Side-chain changes in a nanobody against a Pseudomonas DUF3077 protein

The target is a DUF3077 domain-containing protein from Pseudomonas, possibly a single domain of it: MSFDDSEPVDNANHVAVLQVELATTLLRREWKKVLQAIERAPNQKMLVHTASVAHGFALGLLAGEIITTRGYQAMTALISKAELMMHAELSSKSK

The starting nanobody, numbered sequentially like the target, is: EVQLVESGGGVVQPGGSLRLSCVASRIDVELTVMAWYRQTPGNQRDWLATIFFAGTTKYADSVKGRFTVSRDNAKNTVYLQMNSLRPEDTALYYCRDELRGYWGQGTLVTVSS

The two are predicted to dock like this:
Amino acid sequence: MSFDDSEPVDNANHVAVLQVELATTLLRREWKKVLQAIERAPNQKMLVHTASVAHGFALGLLAGEIITTRGYQAMTALISKAELMMHAELSSKSK
Amino acid sequence: EVQLVESGGGVVQPGGSLRLSCVASRIDVELTVMAWYRQTPGNQRDWLATIFFAGTTKYADSVKGRFTVSRDNAKNTVYLQMNSLRPEDTALYYCRDELRGYWGQGTLVTVSS
């Protein structure tokens, strides 16, 4: 049994990993686009859709060996936090 | 390591204006949710304003119409423009990365006649 308590890391390590692994301007630009789409979702249904698209983007990069498992974990952590935050924002708007 | 450095605080008369800056390192302000808070002695930090990924802004009722949050992605900097300042706006002002929970060191604003 190994000591696995350090995975995954949800802090500055995720930022540093993505800066290195998203090596091209196109990759960084498309990453920005999928995050911005989550913010722009007009309702909860579209929020789930845009978060799913962002997860698909990350999975595609992993499957194509463009990012490592660490890079994938960093992307999914940020997508999930963004979705949670926007879920709260959309819920407060509908009062 | 992520660093957020606030600046632009100072002493100003009531009715005056100040512009606070928050310079970020090792994060992109465009790829997170940035917010401004303030704190008076003996009190909790009060949320003031938030700017989201695509530039959507949200404000606390106490500062709507007087404070404006904005950012300059090329400088990796978030701003708080504070107009029509009142003595009750006297506080330490902090910026925060809301997704990761990082705080800056704070900048002091004093509004006094």

All structures and binding effects described here are predictions, not measurements.

With E30N+A54V in place, the nanobody is predicted to bind much worse than the starting design. In CDR1, E30 forms a salt bridge with the target's K32, while A54 in CDR2 sits against the target's Q36, E39 and R40. The variant cannot be placed reliably on the target. Lost charge, added bulk or both could be responsible.

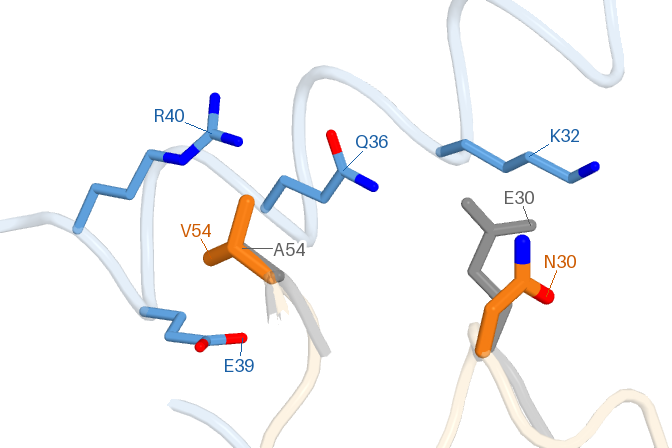
E30N+A54V laid onto the earlier pose near target K32, Q36, E39 and R40, with old side chains gray, new ones orange and target residues blue. The close-ups each come from a single predicted structure, whose polar contacts are dashed; some don't hold up in repeat predictions, and the text doesn't count them.

Following F52I, predicted affinity drops sharply. The CDR2 residue F52 lies against the target's E39, M86 and E89, and with isoleucine the binding arrangement becomes uncertain. A shorter, branched side chain may not span this patch.

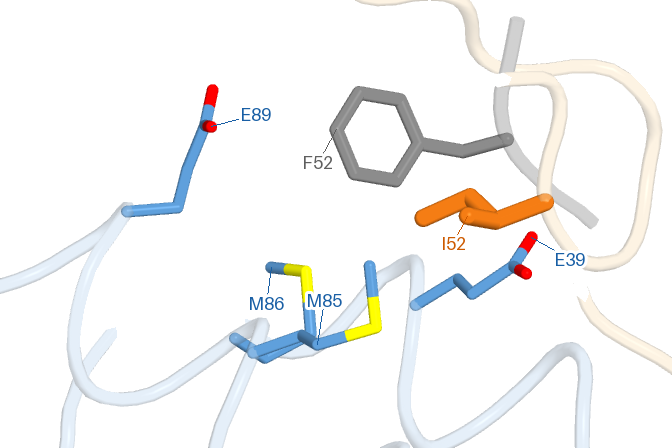
F52I with target E39, M85, M86 and E89.

When A54H is modeled, the complex is strongly destabilized, with no trustworthy pose. The backbone of the binder's A54 hydrogen-bonds to the target's E39, holding the loop close to the helix. That probably leaves too little room for a histidine ring.

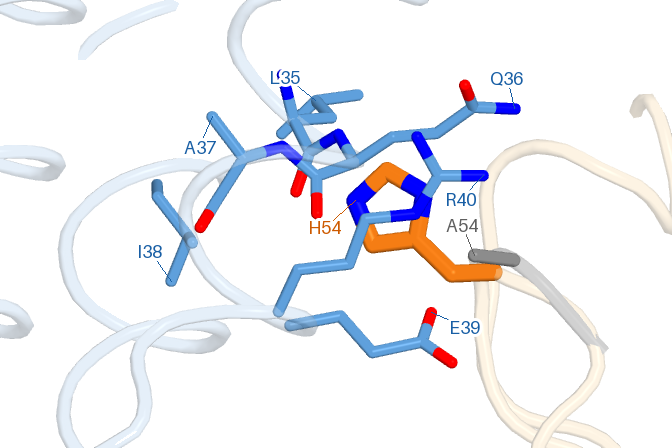
A54H laid onto the earlier pose beside target residues L35 through R40.

E30G+L31V is expected to bind more loosely than the working design, which is still the starting sequence. Glycine removes the charge that pairs with the target's K32, and valine shortens the CDR1 leucine that touches the target's K32 and L35. The variant's position is unresolved, and the two effects cannot be separated.

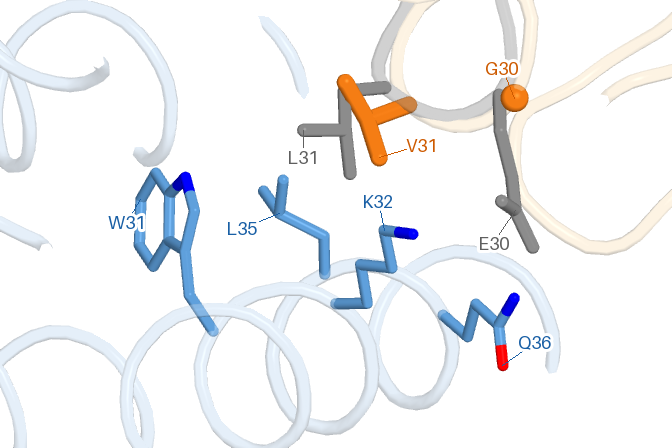
E30G+L31V laid onto the earlier pose near target W31, K32, L35 and Q36.

With L99D, the nanobody plausibly binds much worse in the model. L99 in CDR3 rests against the target's K81 and M85, with a backbone hydrogen bond to K81. An aspartate near a lysine sounds attractive, but no dependable complex emerges. The leucine's nonpolar contact with those long side chains seems to matter more.

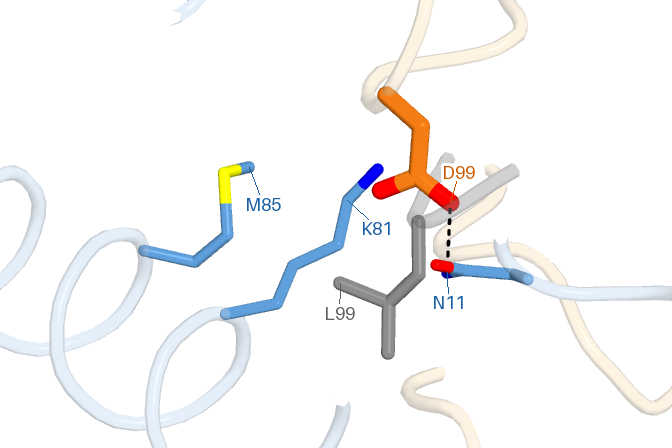
L99D with target N11, K81 and M85.

After F53H, computed affinity falls steeply. F53 in CDR2 contacts the target's Q36, E39 and A82, and its backbone hydrogen-bonds to E39. Histidine keeps a ring but makes it polar, which may be the problem, though the pose is too uncertain to show it.

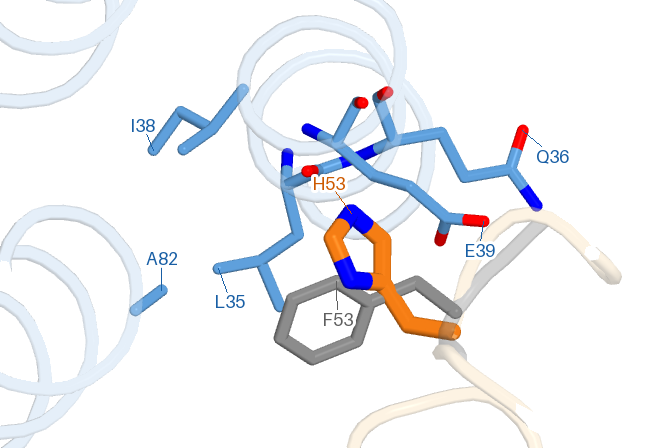
F53H laid onto the earlier pose near target L35, Q36, E39 and A82.

Modeling I27L destabilizes the complex. I27 in CDR1 touches the target's V15, and leucine is similar in size and just as nonpolar, yet the variant has no well-defined placement. The contacts do not explain this result.

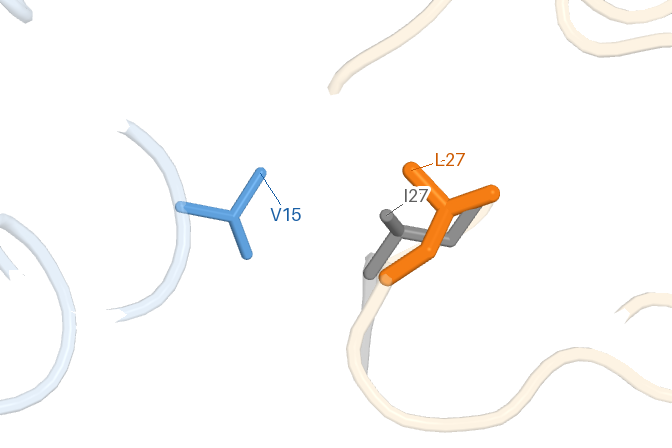
I27L laid onto the earlier pose beside target V15.

E30D+E98T is predicted to bind much more tightly, and it becomes the working design. The shorter D30 keeps the salt bridge to the target's K32, and T98 in CDR3 keeps the contact with the target's M85 while shedding a charge. The pose shifts, so that the binder's R100 meets the target's L18 and hydrogen-bonds to its backbone, and the binder's Y102 touches the target's V15 as I27 leaves it. The gain may come from this reseating, but neither substitution can be credited alone.

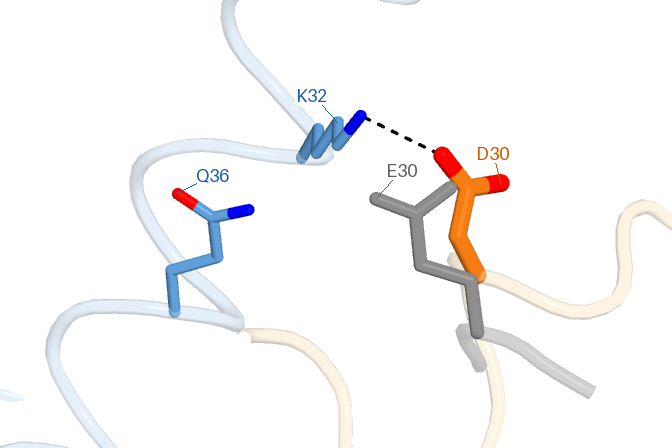
The E30D substitution with target K32 and Q36.

With D30Q+F53R, predicted binding is much worse, and the nanobody finds no convincing position. Glutamine cannot keep the salt bridge to the target's K32. Arginine brings a charge to where the phenylalanine now touches the target's nonpolar L35 and A82. Either change could be costly.

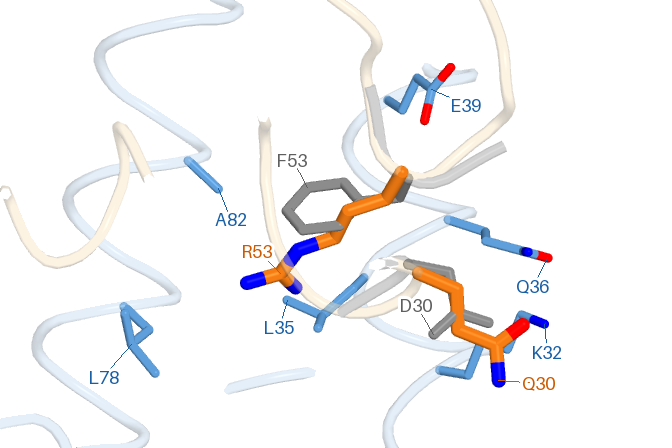
D30Q+F53R laid onto the earlier pose near target K32, L35, Q36, E39 and A82.

Following V33Y, predicted affinity decreases greatly. Both side chains at this CDR1 position touch the target's M85, but with tyrosine the nanobody moves. Its D28 loses a salt bridge to the target's R28, and its F52 leaves the target's M85 and M86. Framework residues Y37 and W47 pick up the target's D5, S6 and E7, apparently a poor exchange. The ring is probably too large for the original fit.

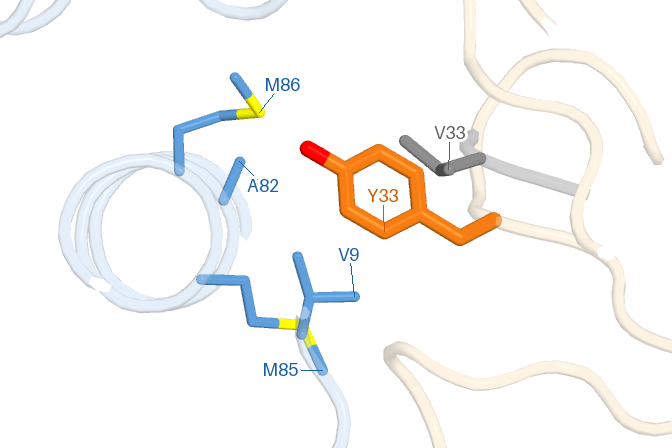
V33Y with target V9, A82, M85 and M86.

When D28E+T98Y is modeled, the complex is greatly destabilized. D28 in CDR1 pairs with the target's R28, whereas the longer glutamate only grazes the target's R28 and K32. Y98 keeps the target's M85 and adds its F3, which also meets the binder's Y37, W47 and T50 in a shifted pose. Meanwhile the binder's R100 stops resting against the target's L18. The new contacts near the target's N-terminus do not appear to repay these losses.

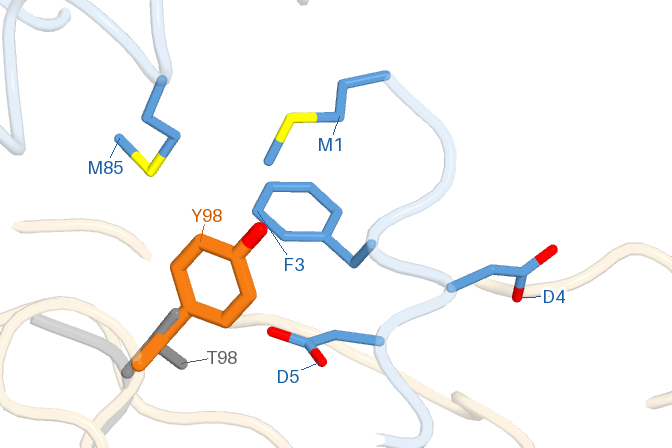
The T98Y substitution with target M1, F3, D4, D5 and M85.

D30Y+F52L is expected to be far looser than the working design, and its pose is unreliable. Tyrosine removes the acid facing the target's K32, while leucine shortens the side chain lying across the target's E39, M85 and M86. This echoes earlier losses at both positions without isolating either.

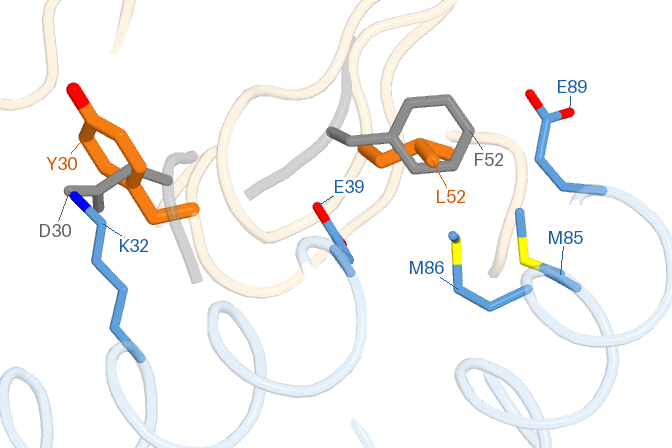
D30Y+F52L with target K32, E39, M85, M86 and E89.

With F52K, the nanobody is predicted to bind about as well as before, and the working design keeps F52. Lysine still lies against the target's E39 and M85, giving up M86 but forming a salt bridge with E89. As the pose shifts, the binder's L99 gains contacts with the target's K81 and A82, while T98 loses the target's M85 and R100 loses its L18. An aromatic ring is evidently optional, perhaps because lysine has the reach that isoleucine and leucine lack, plus a useful charge.

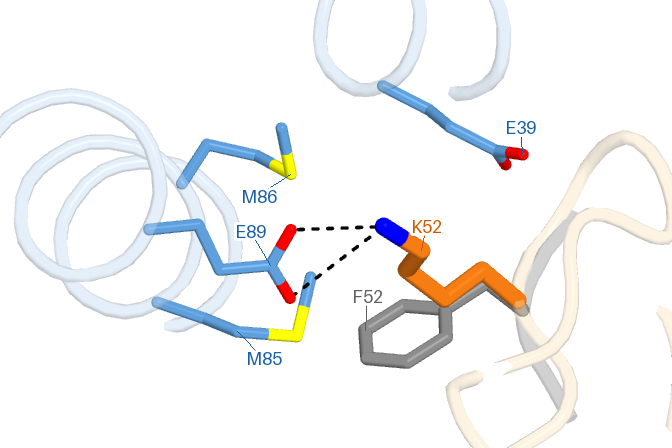
F52K with target E39, M85, M86 and E89.

After L31R+T56A, computed affinity is much lower, and the arrangement of the complex is unclear. The binder's L31 nestles against the target's W31, K32 and L35, an awkward place for another positive charge. In CDR2, alanine removes the T56 hydroxyl that hydrogen-bonds to the target's E39. Either could contribute.

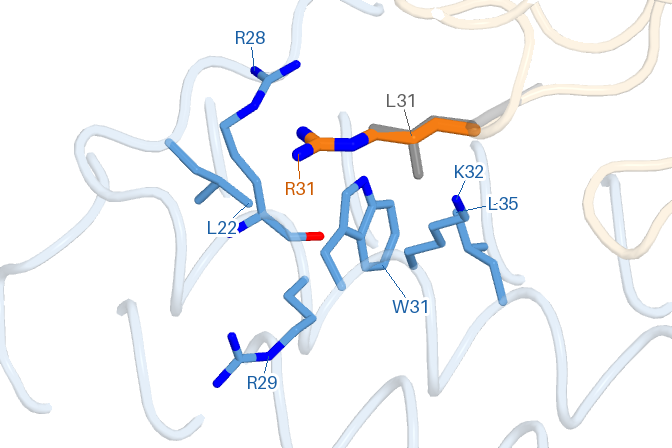
The L31R substitution laid onto the earlier pose near target R28, W31, K32 and L35.

Modeling F53V stabilizes the complex, and the substitution joins the working design. Valine keeps the target's L35, Q36 and E39, including the backbone hydrogen bond, and trades A82 for K32. In the shifted pose, the binder's R26 reaches the target's A16 and D28 hydrogen-bonds to its Q19. There are costs: the binder's L31 leaves the target's L35, F52 leaves its M86, T56 loses a backbone bond to its E39, and framework R71 approaches the like-charged target K32. Given the histidine and arginine variants, this site seems to suit a compact nonpolar side chain.

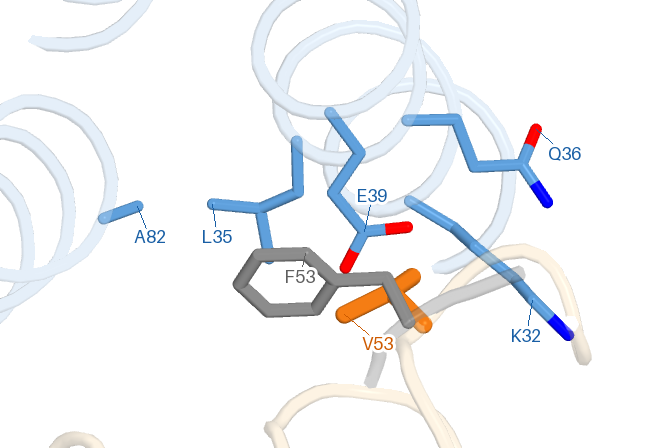
F53V with target K32, L35, Q36, E39 and A82.

R100Q is predicted to be much looser than the working design. R100 in CDR3 touches the target's V15 and L78. Glutamine loses L78 and instead hydrogen-bonds to the target's N13 and the backbone of H14 and V15. Other contacts rearrange, with the binder's L31 leaving the target's W31 and R26 leaving its A16. Arginine's long reach may be worth more than the added hydrogen bonds.

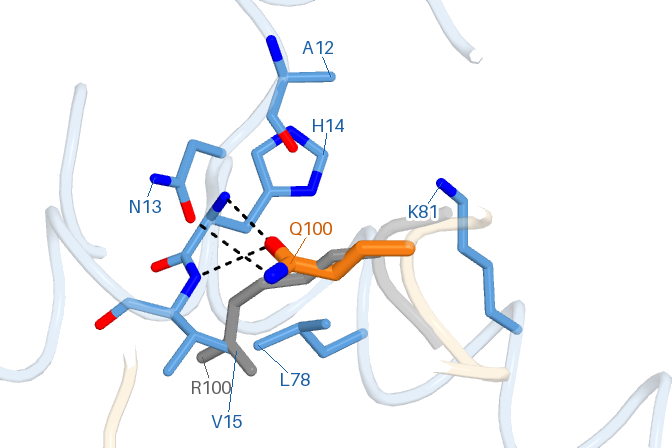
R100Q with target N13, H14, V15, L78 and K81.

With Y102L, the nanobody is predicted to bind better, and this substitution is carried forward. Y102 in CDR3 hydrogen-bonds to the backbone of the target's A12 and N13, while leucine makes no persistent contact with the target. Those bonds appear dispensable, but the contacts do not explain the gain.

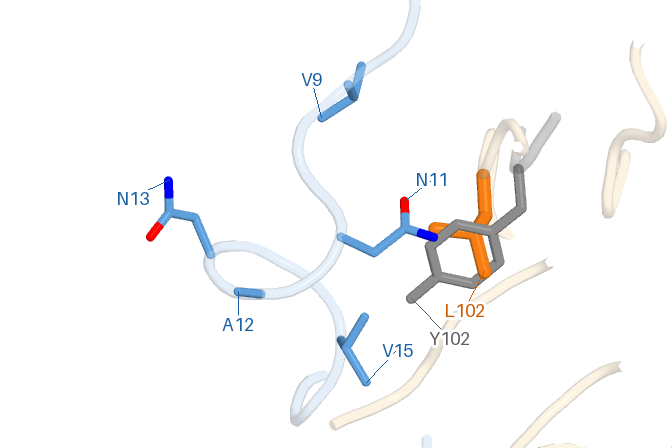
Y102L with target N11, A12, N13 and V15.

Following T98S, predicted affinity is essentially maintained, and the working design keeps T98. Threonine and serine both only brush the target's M85, although the binder's F52 loses its contact with that methionine in the variant. The threonine methyl group seems to contribute little.

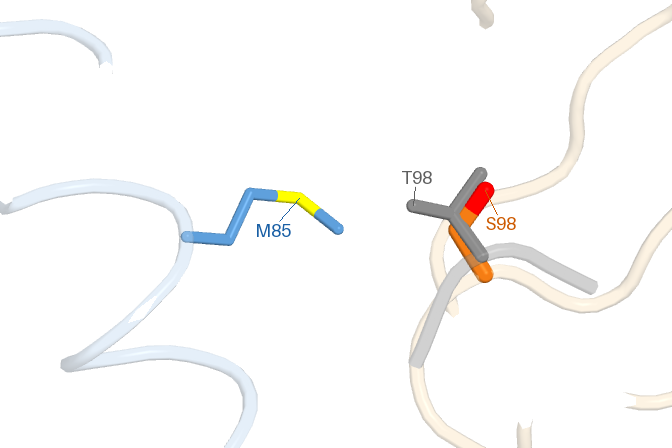
T98S with target M85.

The best design overall carries E30D+E98T+F53V+Y102L. It is predicted to bind much better than the starting nanobody, with a confidently modeled interface, and its sequence is: EVQLVESGGGVVQPGGSLRLSCVASRIDVDLTVMAWYRQTPGNQRDWLATIFVAGTTKYADSVKGRFTVSRDNAKNTVYLQMNSLRPEDTALYYCRDTLRGLWGQGTLVTVSS

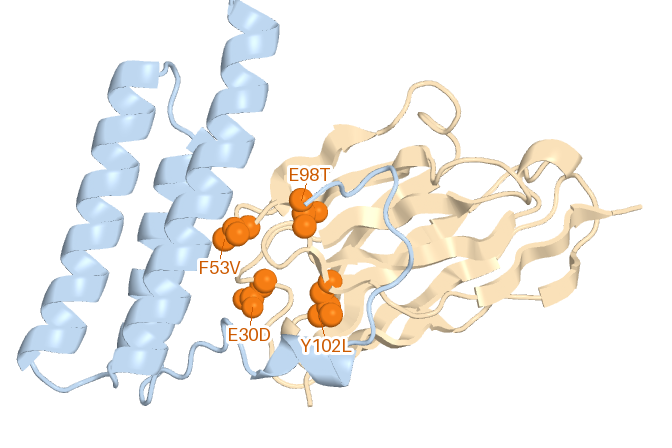
The whole final complex, with the target pale blue, the nanobody pale orange and side chains that differ from the start as orange spheres.

The predictions favor a binder with acids facing the target's R28 and K32. In the final model, the binder's D28 pairs with R28 and D30 with both. Every variant without an acid at position 30 fares worse, though each also carries another substitution. Alongside these, the models favor leucine at binder position 31, against the target's W31 and K32.

Around the target's L35, Q36 and E39, the predictions favor valine at binder position 53 and a small residue at 54, both with backbone hydrogen bonds to E39. Position 52 appears to need reach across the target's E39 and M85, from phenylalanine or lysine, and the binder's K58 pairs with the target's E89. The models also favor a modest side chain at binder position 33 against the target's M85, leucine at 99 against its K81 and A82, and the long R100 against its L18 and L78. Threonine or serine serves at binder position 98, and leucine is preferred to tyrosine at 102.

The changes to avoid, according to these predictions, are bulk at binder positions 33 and 54, a polar side chain at 53, a shorter branched one at 52, an acid at 99, glutamine at 100 and leucine at 27. New contacts with the target's N-terminal stretch are a poor guide, since several variants gain them and are still predicted to bind much worse.